# Nanobody substitutions at the surface of a Spo0A domain-containing protein

The target is a sporulation initiation factor Spo0A C-terminal domain-containing protein from Bacillota.

Target sequence: MDTAKAKKALKKLAKQKGISERAVRQEIEIAIQEAMKSPDPQAQAFWKSIPHKGEQPTPEEVITYIADMVKE

Starting nanobody: QVQLVESGGGVVQAGGSLRLSCAASGSTDRILRWAWYRQAPGNVRRLVAAIVPAIGFTNYEDSVRGRFTISRDNAENTVSLQMNSLKPEDTAIYYCNVRRAGSSSDRPEDSWGQGTQVTVSS

Predicted starting complex, target first:
């Protein structure tokens, strides 16, 4: 995981949502836990599509993925 | 395969509002992102707004932030773009876009609508 890339993405997301970087990280962590419980196939497909090293994606991995997804 | 149908375009005076809709059909079970793009004559197609349904994250081009709202209709497998305080510079063809996960960990696949014209007159 490129920590510098994740940090830049975190700042961008926080600015876009109008909240602190810490709040964005917390939202992502909650979303990961909720996705693990959700039977919604679309939510499951999203979380399974995130590249990760461990058993589940880290907030840094999710943040980088989201930033790439909304960039054109 | 995802098929997309846009509606809601038209002609409106500056300061007015329009609401675009995009209905998806087909393989809609792995949609990662919905987006609206626009293309003005002589310009490249540009992102206007995006939504990531899994976490409700939205993103907007700076020039439309605060004026446009992207939202998803859970019941109808649709996405909408509410466009308020329209300006002549918003005149463009608006395209709905869906990015879907591949079935075999391939690159995500984009699907596009045919576009709907929005014309904002002074």
């Amino acid at each position: 995981m490129d920590t510098a890339k994740a940090k830049k993405a975190l700042k961008k997301l926080a600015k876009q949502k109008g909240i602190s970087e810490r709040a964005v990280r917390q939202e992502i962590e909650i979303a990961i836990q909720e996705a693990m419980k959700s039977p919604d196939p679309q939510a499951q497909a999203f979380w399974k599509s995130i590249p990760h090293k461990g058993e589940q994606p880290t907030p840094e991995e999710v943040i980088t993925y989201i930033a790439d997804m909304v960039k054109e | 395969q995802v098929q997309l149908v846009e509606s809601g375009g038209g002609v409106v005076q500056a300061g007015g509002s329009l609401r675009l809709s995009c209905a998806a059909s087909g393989s809609t079970d792995r949609i990662l992102r919905w987006a609206w793009y626009r293309q003005a004559p002589g310009n490249v197609r540009r992102l206007v707004a995006a939504i990531v349904p899994a976490i409700g994250f939205t993103n907007y081009e700076d020039s439309v932030r605060g004026r446009f709202t992207i939202s998803r209709d859970n019941a109808e497998n649709t996405v909408s773009l509410q466009m308020n305080s329209l300006k002549p510079e918003d005149t463009a063809i608006y395209y709905c876009n869906v990015r879907r996960a591949g079935s075999s960990s391939d690159r995500p696949e984009d699907s596009w609508g045919q576009g709907t014209q929005v014309t904002v007159s002074s």

The site centres on a hydrophobic helical surface formed by target F46, I66, M69 and V70, with acidic E72 at its edge. The binder's CDR1 and CDR2 loops cover this surface, while CDR3 and the framework meet E72. Numbering is sequential along each chain and follows no antibody scheme.

Structures and outcomes alike come from computation, not from measurement. Each candidate is built on and compared with the baseline, the best design so far.

## 1. L32V and R99D

L32V in CDR1 and R99D in CDR3 give a poorer predicted binder, so the starting design remains the baseline. There, binder L32 rests against target F46, S49 and M69, and binder R99 forms a salt bridge with target E72. The candidate cannot be placed reliably. Repulsion between the new aspartate and E72 is plausible, but neither substitution is tested alone.

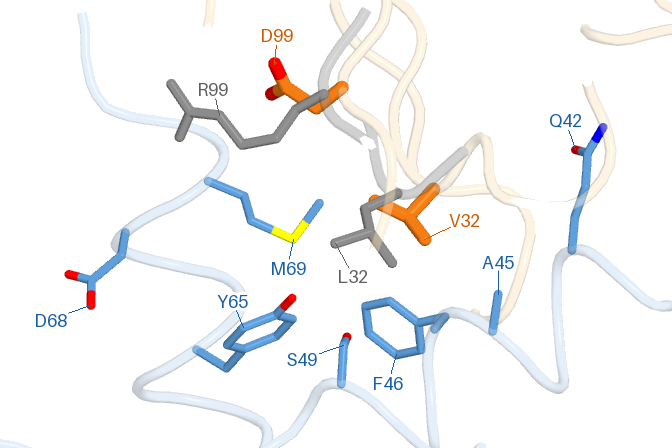
L32V and R99D near target F46, S49 and M69, with old side chains gray, new ones orange and target residues blue. In every panel, a dashed line is a polar contact in that particular model; the discussion ignores those that don't recur across predictions.

## 2. R33L and V52Y

With R33L in CDR1 and V52Y in CDR2, the modelled interaction gets weaker. In the baseline, binder R33 hydrogen-bonds to the backbone of target M69, and binder V52 sits against target F46 and M69. Leucine lacks a side-chain donor and tyrosine may crowd the surface, but no dependable pose is available to confirm either explanation.

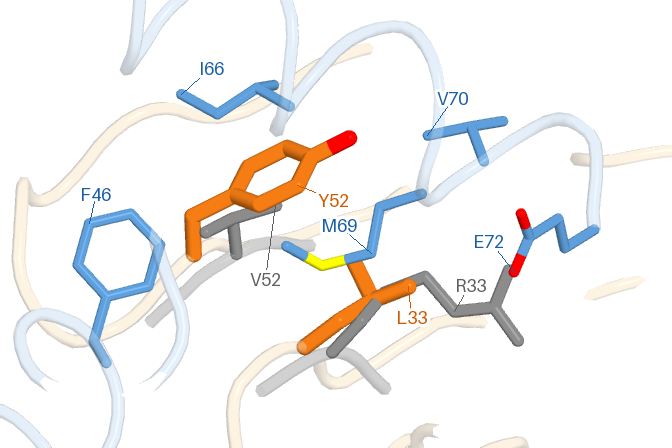
V52Y and R33L beside target F46, M69 and V70.

## 3. R30N, L32I and F57V

Combining R30N and L32I in CDR1 with F57V in CDR2 yields a better predicted binder, which becomes the baseline. Binder N30 only grazes target A45, where arginine made fuller contact. Binder I32 keeps target F46 and M69 and exchanges S49 for A45. Binder V57 retains target I66 but gives up L13, K17 and V70.

Elsewhere, binder D29 gains contact with target P41 and a backbone hydrogen bond with Q42, and binder A54 reaches target A43. Contacts with target A31 and Q16 disappear. The substitutions together appear to shift the interface toward the helix bearing Q42.

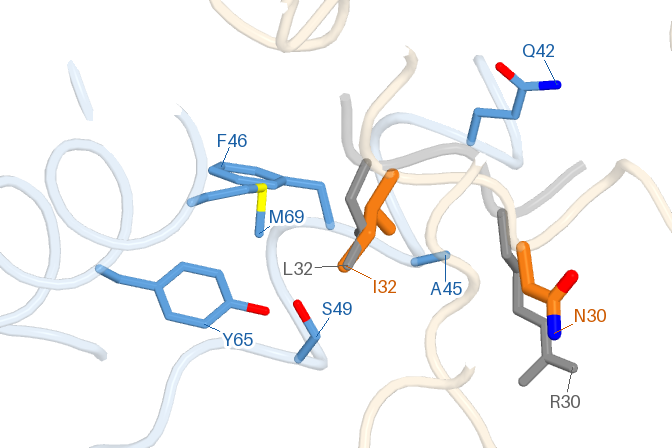
L32I and R30N with target Q42, A45, F46 and M69.

## 4. R33G

R33G weakens the modelled interaction and is not kept. Glycine loses the arginine's hydrogen bond to the target M69 backbone and nearly all its packing there. Binder L47 and V57 also part from target K71 and I66, respectively, suggesting that the long side chain helps seat neighboring parts of the interface.

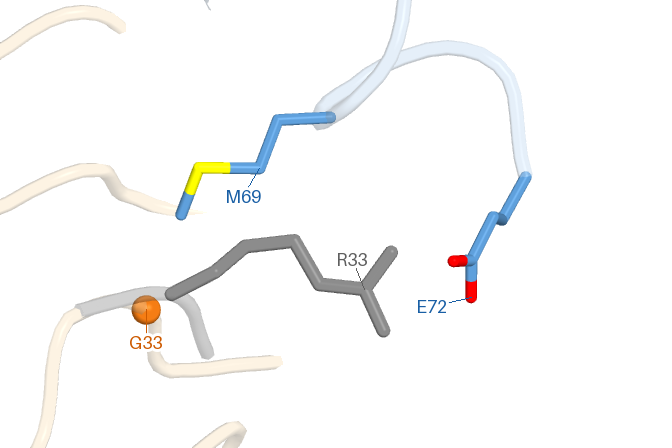
R33G next to target M69 and E72.

## 5. V57F and R99S

The candidate carrying V57F and R99S is a much poorer predicted binder. The restored phenylalanine reaches target L13 as well as I66, but serine loses the salt bridge to target E72. Binder Y37, L47 and A50 also lose interactions along target V70 to E72. Loosening of this end of the site is a likely cause, although the phenylalanine may contribute.

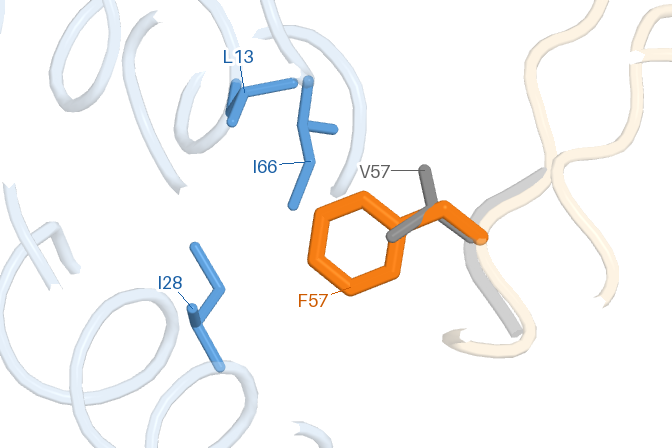
V57F near target L13, I28 and I66, with the old binder laid onto the new pose.

## 6. D29S, R99N and A101K

D29S, R99N and A101K together make the modelled interaction far weaker. In the baseline, binder D29 meets target P41 and Q42, binder R99 pairs with target E72, and binder A101 in CDR3 skims target A45 and S49. Asparagine cannot preserve the charge pair, but the candidate's placement is too uncertain to apportion the loss.

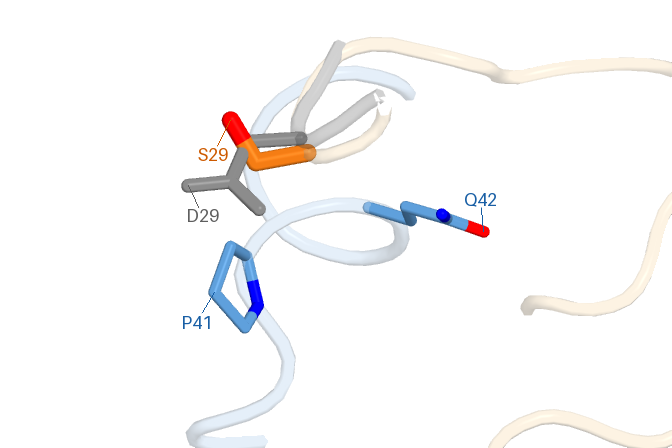
D29S by target P41 and Q42, with the variant laid onto the earlier pose.

## 7. N30Y, R33W and I55P

A far poorer predicted binder results from N30Y, R33W and I55P. No reliable complex emerges. Tryptophan replaces the arginine that bonds to target M69, and proline may distort CDR2 where binder I55 lies against target W47 and I66. The tyrosine's effect near target A45 cannot be separated from these.

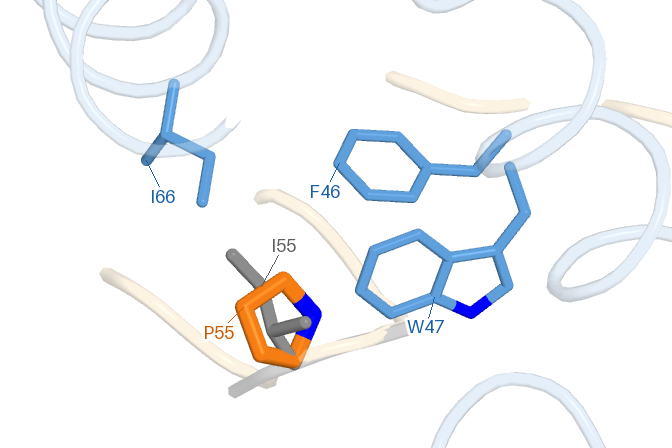
I55P with target F46, W47 and I66, the variant overlaid on the earlier pose.

## 8. W34Y

W34Y in CDR1 strengthens the modelled interaction and joins the baseline. Tryptophan hardly reaches target Q42, whereas tyrosine hydrogen-bonds to it. This substitution is isolated, and the likely reason for the gain is that tyrosine keeps an aromatic ring while placing a hydroxyl within reach of the polar glutamine.

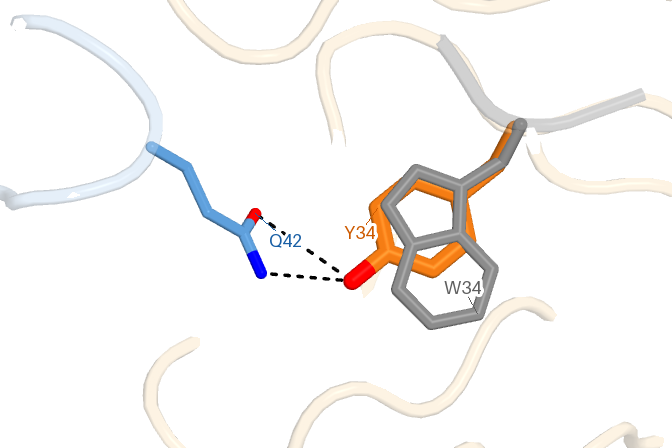
W34Y beside target Q42.

## 9. N30D, I32V and I55L

N30D, I32V and I55L leave the modelled interaction about the same, and the baseline stands. Binder D30 remains peripheral at target A45, binder V32 keeps target A45, F46 and M69, and binder L55 keeps target W47 and I66. Similar side chains making the same contacts fit the neutral result.

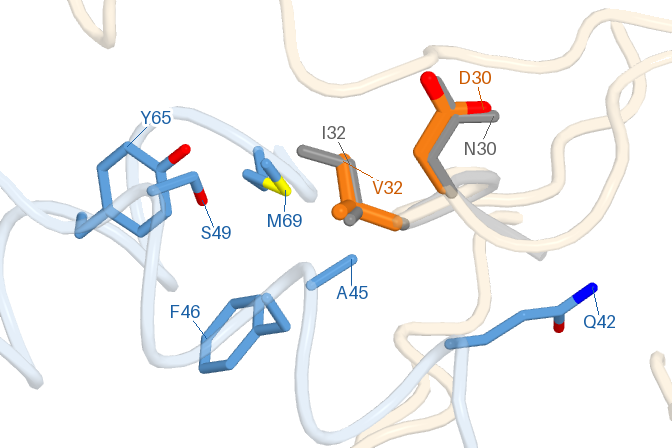
I32V and N30D near target A45, F46 and M69.

## 10. I32L

On its own, I32L produces a poorer predicted binder. Leucine keeps target A45, F46 and M69 and adds S49, so lost contacts do not explain the decline. Isoleucine and the previously tolerated valine both branch at the beta carbon, a shape that may fit the surface or support CDR1 better.

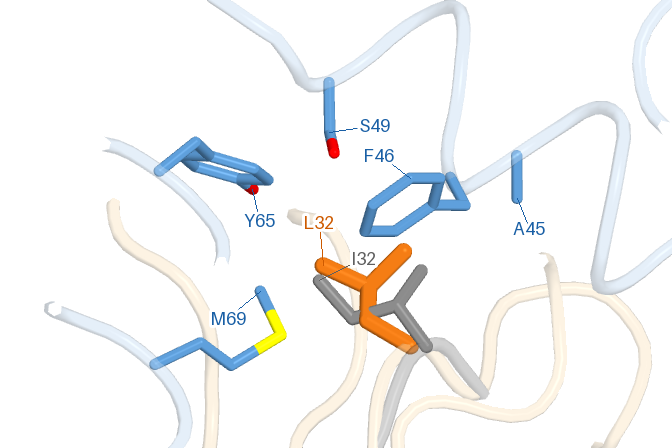
I32L among target A45, F46, S49 and M69, with the old binder overlaid on the new pose.

## 11. V57I

The modelled interaction gets weaker with V57I. Both side chains meet target I66, and binder I55 even gains target F46. The contacts offer no clear explanation, though the extra carbon may be awkward to accommodate.

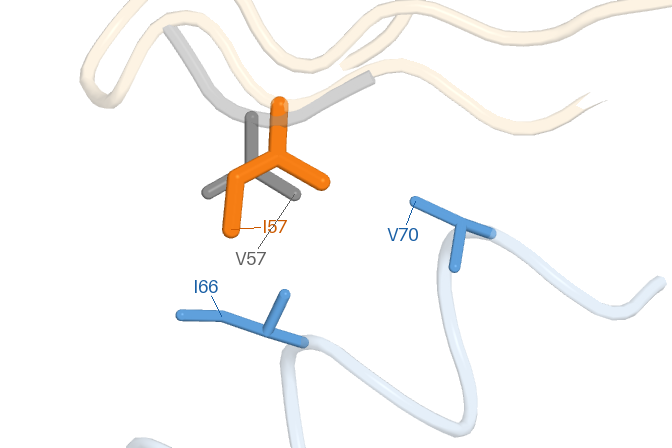
V57I alongside target I66 and V70.

## 12. T28A and N30D

Predicted binding is essentially unchanged by T28A and N30D in CDR1, and neither is carried forward. Binder position 28 hydrogen-bonds to target Q42 through its backbone, which alanine preserves. Binder position 30 still only brushes target A45, so neither side chain appears to contribute much.

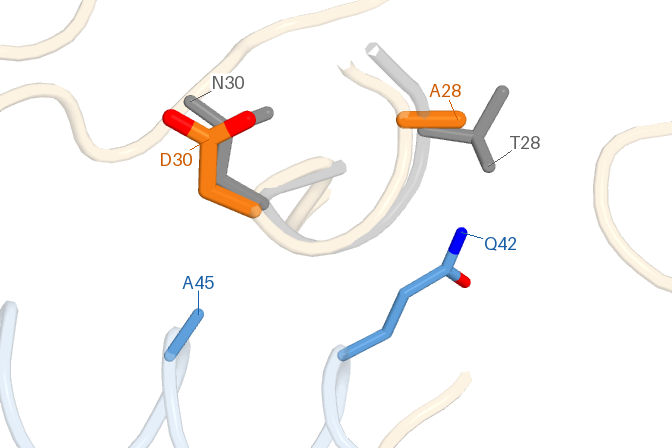
T28A and N30D with target Q42 and A45.

## 13. D29Y and R99W

Pairing D29Y with R99W makes a much poorer predicted binder. Binder Y29 keeps the backbone bond to target Q42 but loses P41. Binder W99 lies against target M69 instead of pairing with E72. Binder L47 loses target K71, while binder I55 gains target F46. The new hydrophobic contacts apparently cannot offset losses at both ends of the site.

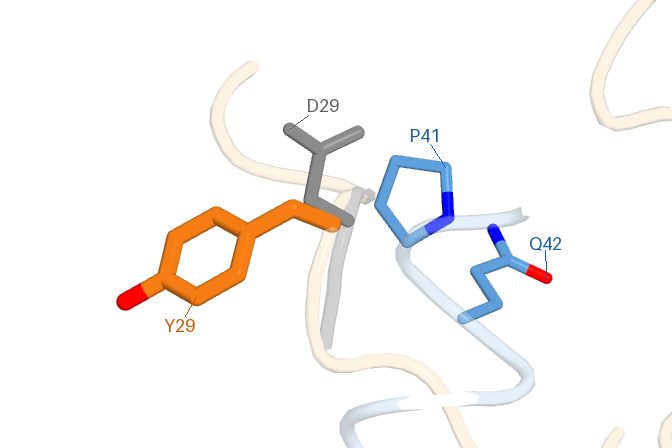
D29Y next to target P41 and Q42.

## 14. R99K and A101L

With R99K and A101L, the modelled interaction gets stronger, and both enter the baseline. Lysine preserves the salt bridge to target E72 and adds packing against M69. Leucine reaches target A45, K48 and S49, covering surface that alanine scarcely meets. Binder L47 and I55 gain target E72 and F46, respectively, while binder R72 loses a hydrogen bond to target Q42. Fuller packing with the charge retained may explain the joint gain.

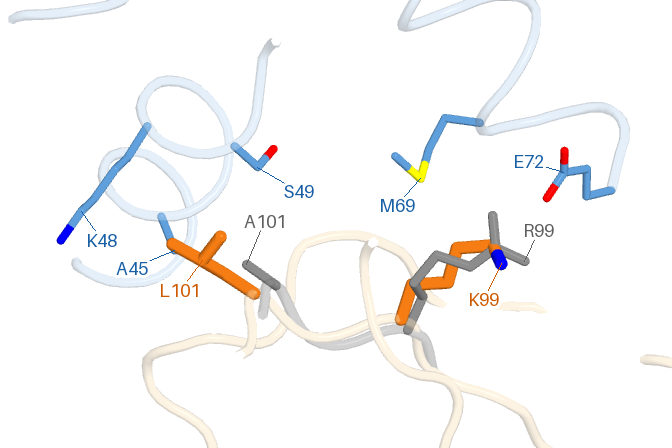
A101L and R99K with target A45, K48, S49, M69 and E72.

## 15. S105T

S105T in CDR3 gives a comparable predicted binder and is not adopted. Neither serine nor threonine makes persistent contact with the target, consistent with the added methyl group having little effect.

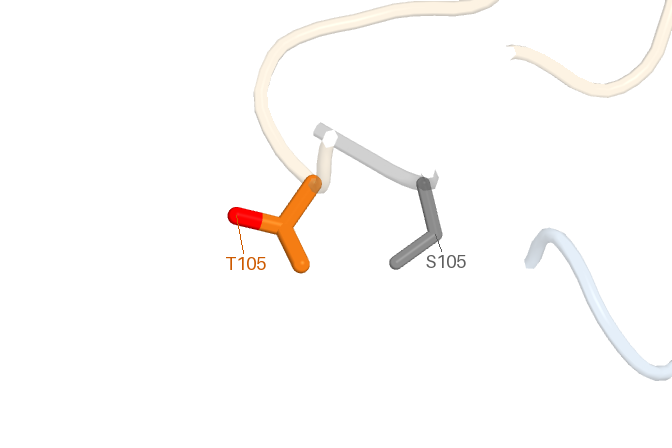
S105T, with no target residue close enough to draw.

## 16. I32M, Y34R and I55L

The modelled interaction becomes far weaker with I32M, Y34R and I55L, and the pose is unresolved. The substitutions remove the beta-branched residue against target A45, F46 and M69, replace the tyrosine bonded to target Q42, and reshape the side chain at target F46, W47 and I66. Since I55L is tolerated in candidate 9, the other two are likelier causes.

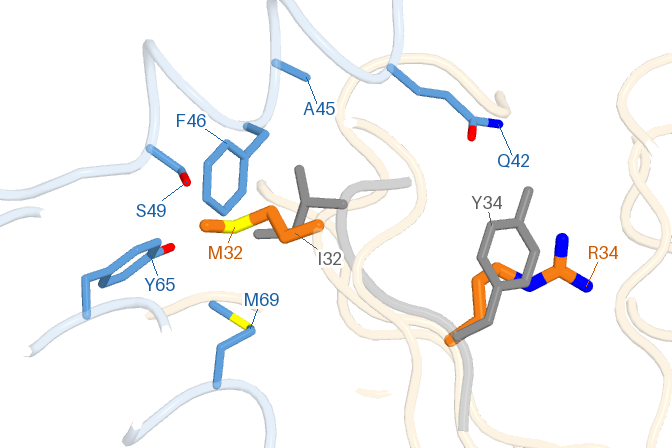
I32M and Y34R near target Q42, F46 and M69, with the variant placed on the earlier pose.

## 17. N59D

N59D in CDR2 yields a far poorer predicted binder. Aspartate still touches target V70 but loses the hydrogen bond to its backbone. Binder L47 also loses target E72, although binder R72 regains its bond to target Q42. Asparagine's amide can donate to a backbone carbonyl and a charged aspartate cannot, which probably explains so large an effect from so similar a shape.

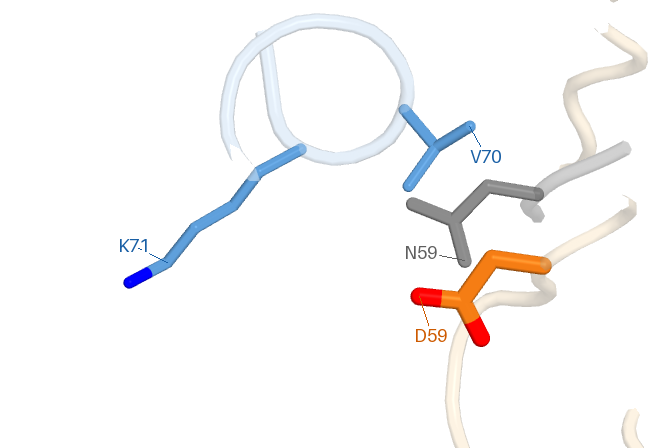
N59D beside target V70 and K71.

## 18. Y34L

Y34L sharply weakens the modelled interaction. Tyrosine both bonds to and rests against target Q42, whereas leucine finds no lasting partner. Binder R72 gains a hydrogen bond to Q42 but loses its salt bridge with target D40, and binder I31 separates from Q42. As in candidate 8, tyrosine's reach and hydroxyl seem to matter.

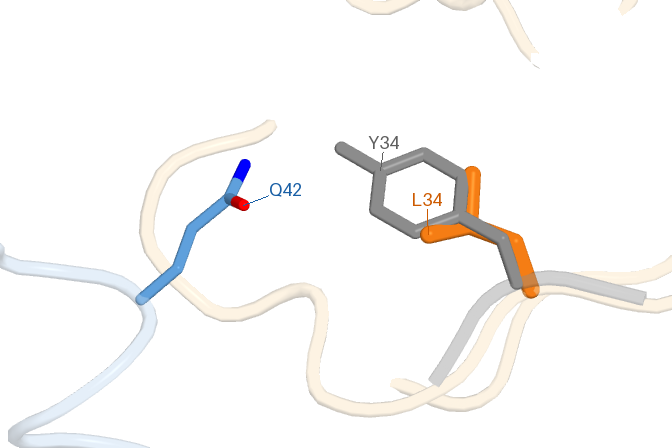
Y34L near target Q42.

## 19. I55V and P108V

I55V in CDR2 and P108V in CDR3 give a better predicted binder, and both are kept. Binder V55 retains target F46, W47 and I66. Binder position 108 stays marginal, grazing target S49 and Y65 instead of Y65 and M69. Binder S105 gains target K48, while binder V52 loses target M69. Removing proline may let CDR3 settle differently, but neither substitution can be credited alone.

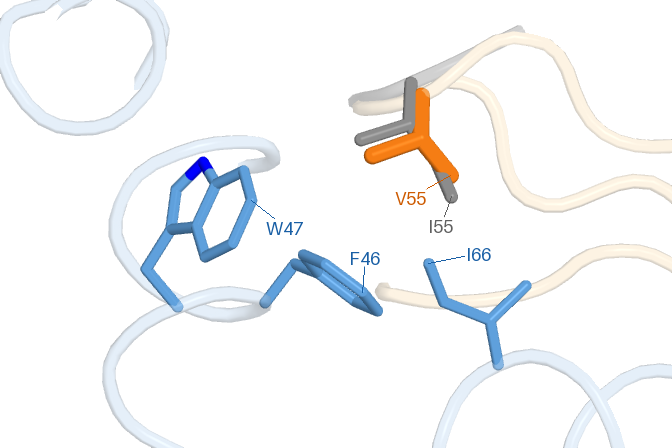
I55V against target F46, W47 and I66.

## The resulting design

Candidate 19 is the best overall and a far better predicted binder than the start, with a confidently modelled interface. It carries R30N, L32I, W34Y, I55V, F57V, R99K, A101L and P108V.

Final nanobody: QVQLVESGGGVVQAGGSLRLSCAASGSTDNIIRYAWYRQAPGNVRRLVAAIVPAVGVTNYEDSVRGRFTISRDNAENTVSLQMNSLKPEDTAIYYCNVKRLGSSSDRVEDSWGQGTQVTVSS

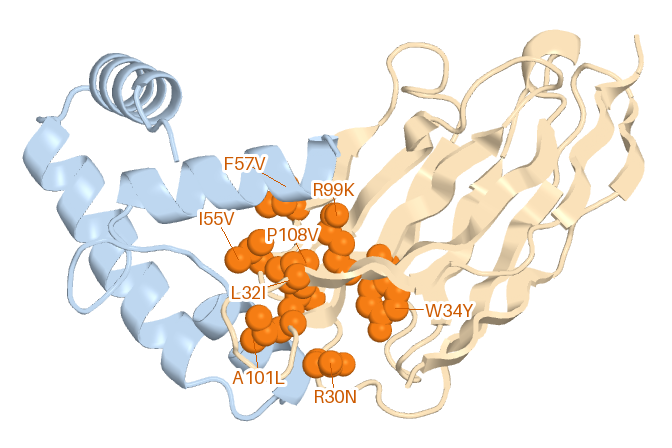
The final complex, with the target pale blue, the binder pale orange and side chains that differ from the start as orange spheres.

## What the predictions favor

The predictions favor compact hydrophobic side chains over target F46, I66, M69 and V70, supplied by binder I32, A50, V52, A54, V55 and V57. Shape matters, since even leucine at 32 or isoleucine at 57 weakens predicted binding. Binder L101, introduced with K99, extends the packing to target A45, K48 and S49.

Polar contacts flank this patch. Target Q42 hydrogen-bonds with binder Y34, the backbone of binder T28 and D29, and framework R72 and N77. At the other end, binder R33 and N59 bond to the backbone of target M69 and V70. Arginine or lysine is favored at binder position 99, near target E72. Every other replacement there fares worse, though always alongside other substitutions, and the final model retains K99's packing against M69 without the salt bridge.

Binder positions 28, 30 and 105 tolerate the modest changes tried. The predictions argue most directly against losing tyrosine at 34, exchanging the amide at 59 for an acid, or removing the side chain at 33.